# An antibody Fv against a Chitinophaga Hsp90 activator homolog

The target is the Activator of Hsp90 ATPase homolog 1-like protein from Chitinophaga, possibly a single domain of it.

Target sequence: MDRIRCYFTVNGVSKEVIFQKLPHQPRVLAEVDDVQLEFELVPEEGAHICGQAQSVTSALTDRLEKVIKQYFS

Starting Fv: VH: EVQLVESGGGLVQPGGSLRLSCAASGFTYRSGYIHWVRQAPGKGLEWVASIYRSGSYKYYADSVKGRFTISADTSKNTAYLQMNSLRAEDTAVYYCARETRLYSSSKRLYWGQGTLVTVSS VL: DIQMTQSPSSLSASVGDRVTITCRASQSIEDYLAWYQQKPGKAPKLLIYSADSLESGVPSRFSGSRSGTDFTLTISSLQPEDFATYYCQQSEGNPWTFGQGTKVEIK

The site runs from strand residues E40, V42, E45 and H48 to G51 through a stretch of loop and helix from Q52 to D62. Binder residues are prefixed H: (heavy) or L: (light) and numbered sequentially along each chain; target residues have no prefix. Every structure and binding outcome here is computed, not measured.

## H:K107Y

H:K107, in CDR-H3, hydrogen-bonds to S58. Tyrosine here is predicted to make the binder less potent than the starting design. The candidate has no reliable pose, so its contacts are unknown; a rigid ring may be a poor substitute for lysine's flexible, charged reach.

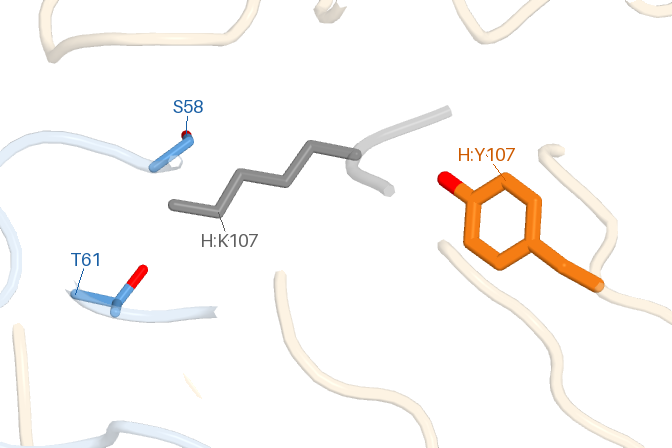
H:K107Y overlaid on the earlier pose near S58 and T61, with the old side chain gray, the new one orange and target residues blue. Throughout, dashed lines are the polar contacts of just the one model drawn; the discussion ignores those that don't recur across predictions.

## L:Y32S

L:Y32, in CDR-L1, lies against S58, A59 and D62, hydrogen-bonding to D62 and the S58 backbone. With serine, the predicted outcome is a decline, and the model cannot place the binder with certainty. Serine keeps a hydroxyl but is probably too short to span this helical surface.

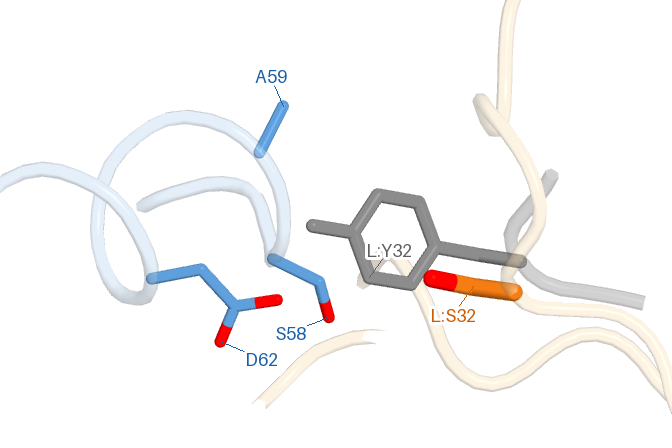
L:Y32S overlaid on the earlier pose near S58, A59 and D62.

## L:E92T

L:E92, in CDR-L3, rests against T57 and hydrogen-bonds to the backbone of S58 and A59, partly through its own main chain. Once threonine replaces it, binding is expected to decrease. No dependable pose emerges. Exposed amides at the start of a helix welcome a carboxylate, which threonine may be unable to mimic.

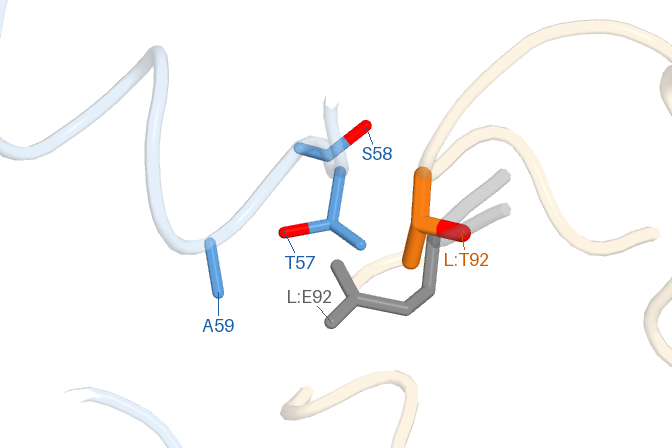
L:E92T overlaid on the earlier pose near T57, S58 and A59.

## H:S31N

H:S31, in CDR-H1, touches V42. Asparagine is predicted to render the binder less potent. The pose becomes uncertain, and the larger amide may fit poorly against the strand.

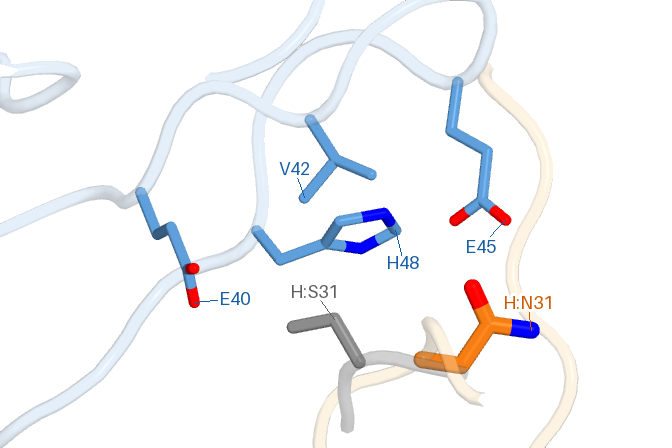
H:S31N with E40, V42, E45 and H48.

## L:Y32W

This mutation puts tryptophan in place of the tyrosine that covers S58, A59 and D62. The modelled result is a decline, again without a trustworthy pose. Aromatic surface alone seems insufficient, as the bulkier indole cannot put a donor where the hydroxyl was.

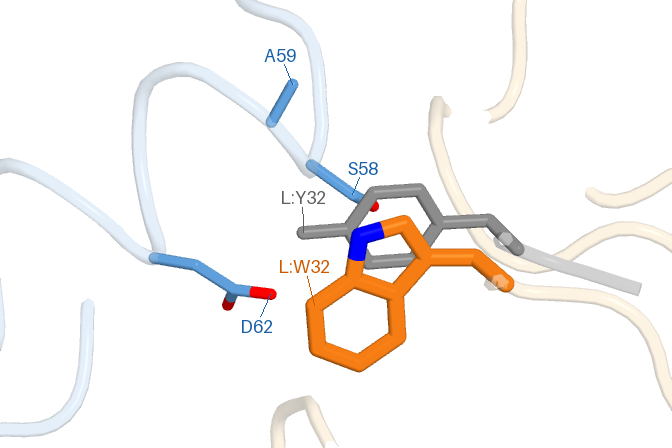
L:Y32W overlaid on the earlier pose near S58, A59 and D62.

## L:Y32F

Phenylalanine removes only the hydroxyl of L:Y32, its likely link to D62 and the S58 backbone. Binding is expected to decrease, and the pose is unresolved. Together, the substitutions suggest that this position needs both the ring and the hydroxyl at its tip. The starting design remains the best design so far.

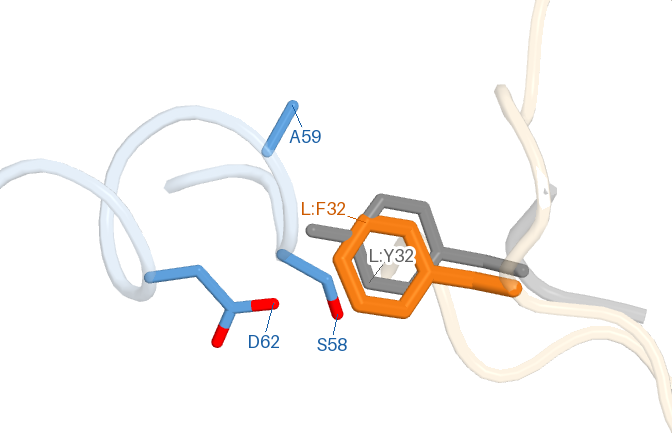
L:Y32F overlaid on the earlier pose near S58, A59 and D62.

## H:L102H and L:N94Y

H:L102, in CDR-H3, has no lasting target contact, while L:N94, in CDR-L3, touches Q54 and hydrogen-bonds to the A53 backbone. The pair is predicted to make the binder more potent, and both mutations are carried forward.

L:Y94 gives up the hydrogen bond and lies against A53 and Q54, while H:H102 stays uninvolved. H:K107 gains a salt bridge with D62, and H:Y33 shifts its hydrogen bond from the C50 backbone to that of I49. Broader packing by the tyrosine is a plausible cause, but neither mutation is tested alone.

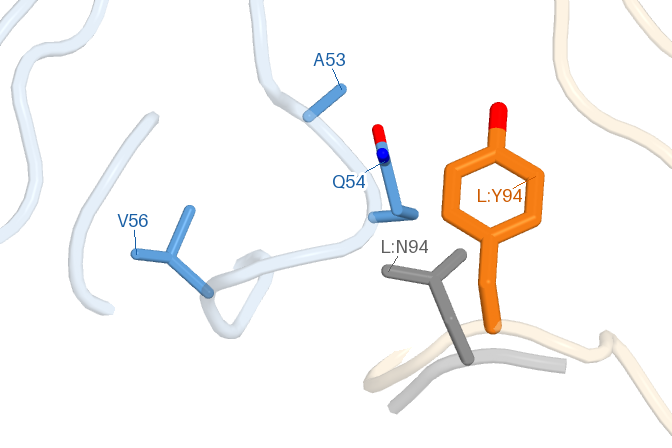
L:N94Y with A53, Q54 and V56.

## L:E30R

L:E30, in CDR-L1, hydrogen-bonds to N11. With the charge reversed, predicted binding is about unchanged, and the mutation is not kept. Arginine leaves N11 for A59, while H:R30 on the other chain gains a salt bridge with E45. The N11 bond appears dispensable, or its loss is offset.

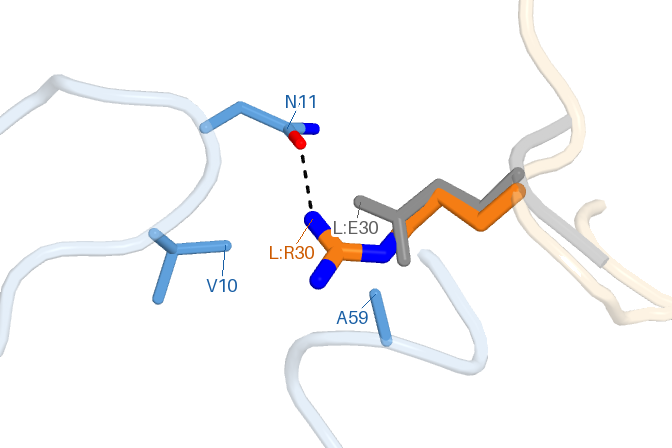
L:E30R with V10, N11 and A59.

## H:Y52H and H:S105K

H:Y52, in CDR-H2, contacts E40, H48 and C50 and hydrogen-bonds to E40 and H48; H:S105, in CDR-H3, grazes D62. In this candidate, binding is expected to fall below the best design so far.

Histidine retains only C50, and lysine still just brushes D62. H:S31 also loses a hydrogen bond to E45, and H:Y59 one to the A53 backbone. The smaller ring probably covers too little of the strands, though the lysine may contribute.

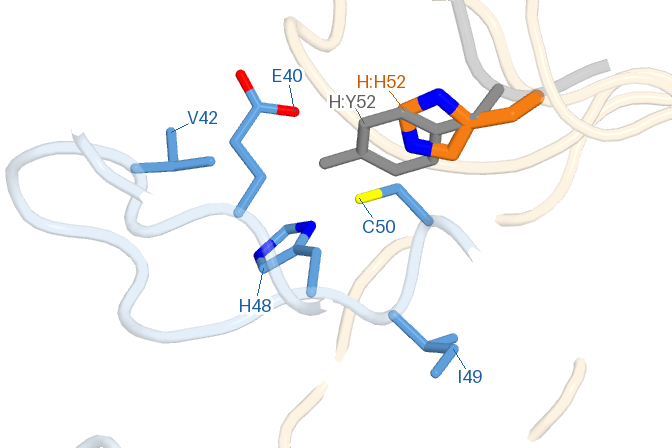
H:Y52H with E40, H48 and C50.

## H:R101S and L:E30S

H:R101, in CDR-H3, lies against H48 and forms a salt bridge with E65, while L:E30 bonds to N11. Serine at both positions is predicted to leave the binder less potent.

H:S101 makes no steady contact, L:S30 scarcely reaches N11, and the pose shifts, with H:Y52 bonding to E45 instead of E40. Since L:E30 tolerates arginine, losing the long H:R101 side chain is the likelier cause, although it is not isolated.

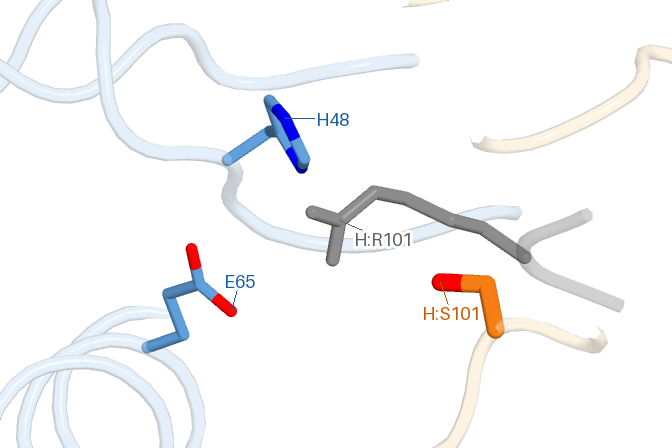
H:R101S with H48 and E65.

## H:Y57D

H:Y57, in CDR-H2, contacts E38, C50 and G51 and hydrogen-bonds to E38. With aspartate, the predicted outcome is an improvement, and the mutation is kept.

H:D57 leaves E38, stays against C50 and G51, and hydrogen-bonds to the backbone of Q52 and A53. H:Y59 gains a bond to the Q54 backbone, while H:Y33 loses its bond to I49. A short carboxylate seems well suited to accepting hydrogen bonds from main-chain amides where the strand ends.

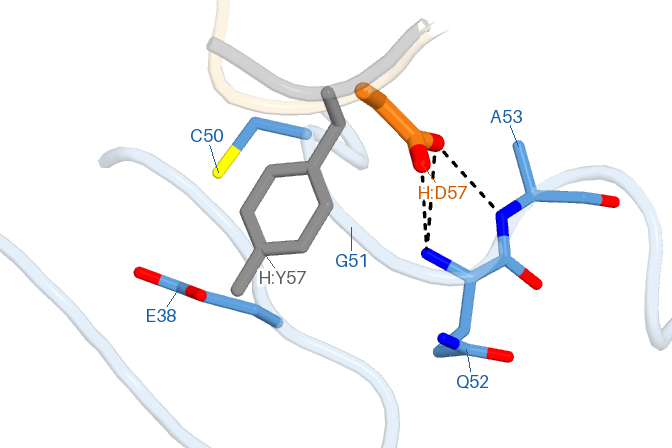
H:Y57D with E38, C50, G51, Q52 and A53.

## H:Y59I

H:Y59, also in CDR-H2, rests against A53 and Q54 and hydrogen-bonds to the backbone from Q52 to Q54. With isoleucine, binding is expected to increase greatly, and this candidate becomes the best design so far.

Isoleucine keeps the packing and loses the hydrogen bonds. H:Y52 regains close contact with E40, and H:E99 bonds to H48. A compact hydrophobic side chain may let the heavy chain seat better, though the contacts do not fully explain so large a gain.

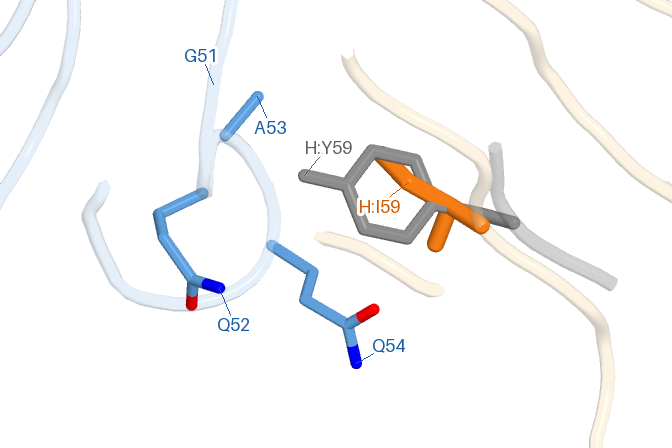
H:Y59I with G51, Q52, A53 and Q54.

## L:S91T

L:S91, in CDR-L3, hydrogen-bonds to S58 through its main chain. Threonine is predicted to leave the binder about equally potent and is not kept. The bond persists, probably because it depends little on the side chain.

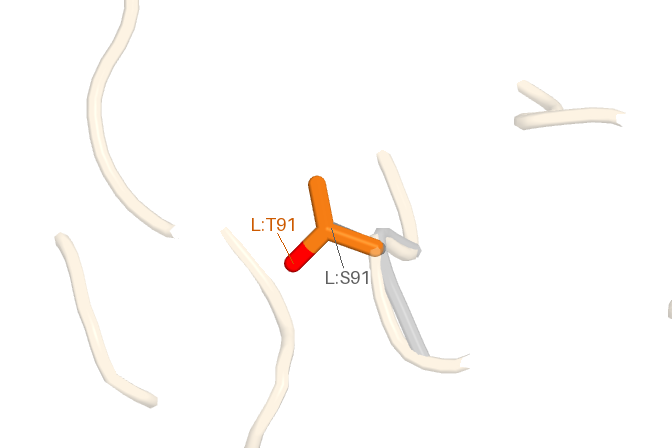
L:S91T, with no target residue close enough to draw.

## H:Y52D and H:S104G

H:Y52 now spans E40, H48, I49 and C50 and bonds to E40; H:S104, in CDR-H3, only skims D62. With aspartate and glycine, the computed outcome is a decline.

Aspartate holds only C50, and glycine grazes K66. H:Y33 and H:E99 lose H48, although H:R101 regains its salt bridge with E65. As with histidine, lost strand coverage is the likely problem, perhaps worsened by repulsion from E40, but the glycine's share is unknown.

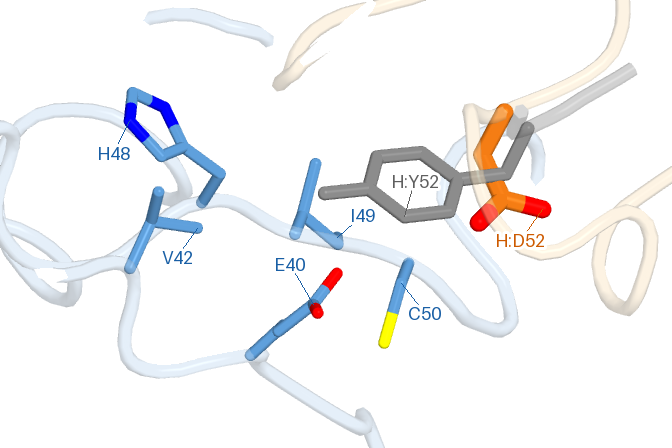
H:Y52D with E40, H48, I49 and C50.

## H:Y29F and L:G93L

Neither H:Y29, in CDR-H1, nor L:G93, in CDR-L3, touches the target consistently. With phenylalanine and leucine, binding is expected to stay roughly level, and neither is kept. H:F29 remains uninvolved and L:L93 reaches T57, but H:Y33 and H:E99 lose H48 and H:I59 loses A53. These gains and losses may cancel.

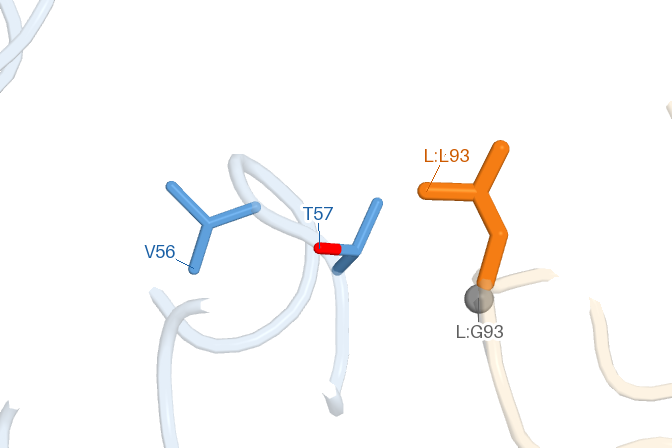
L:G93L with V56 and T57.

## What this target wants from a binder

The best design overall carries H:Y57D, H:Y59I, H:L102H and L:N94Y. Its modelled interface is confident, and it is predicted to bind far better than the start.

Final Fv: VH: EVQLVESGGGLVQPGGSLRLSCAASGFTYRSGYIHWVRQAPGKGLEWVASIYRSGSDKIYADSVKGRFTISADTSKNTAYLQMNSLRAEDTAVYYCARETRHYSSSKRLYWGQGTLVTVSS VL: DIQMTQSPSSLSASVGDRVTITCRASQSIEDYLAWYQQKPGKAPKLLIYSADSLESGVPSRFSGSRSGTDFTLTISSLQPEDFATYYCQQSEGYPWTFGQGTKVEIK

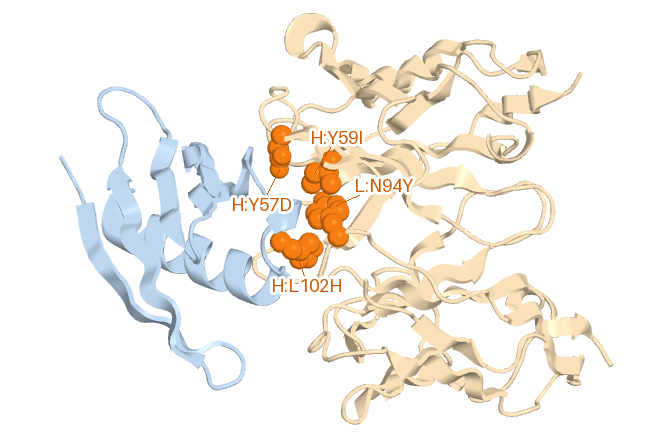
The final complex, with the target pale blue, the binder pale orange and side chains that differ from the start as orange spheres.

Along the strands, the predictions favor tyrosine at H:52, covering E40 and H48 to C50, and small serine at H:31. In the final model, H:Y33 and H:E99 also engage H48, and H:R53 pairs with E40. From Q52 to Q54, the preference is for a short carboxylate at H:57 facing the backbone and a compact hydrophobe at H:59, with L:Y94 alongside. Around S58, A59 and D62, it is for tyrosine at L:32 and glutamate at L:92.

The predictions weigh against altering that tyrosine or glutamate, or putting a ring at H:107. Shortening H:Y52 or H:R101 also looks unfavorable, though each was tried only with another mutation. L:30, L:91 and L:93 appear more tolerant. Hydrogen bonds alone are a poor guide, since the largest predicted gain comes from a side chain that gives them up.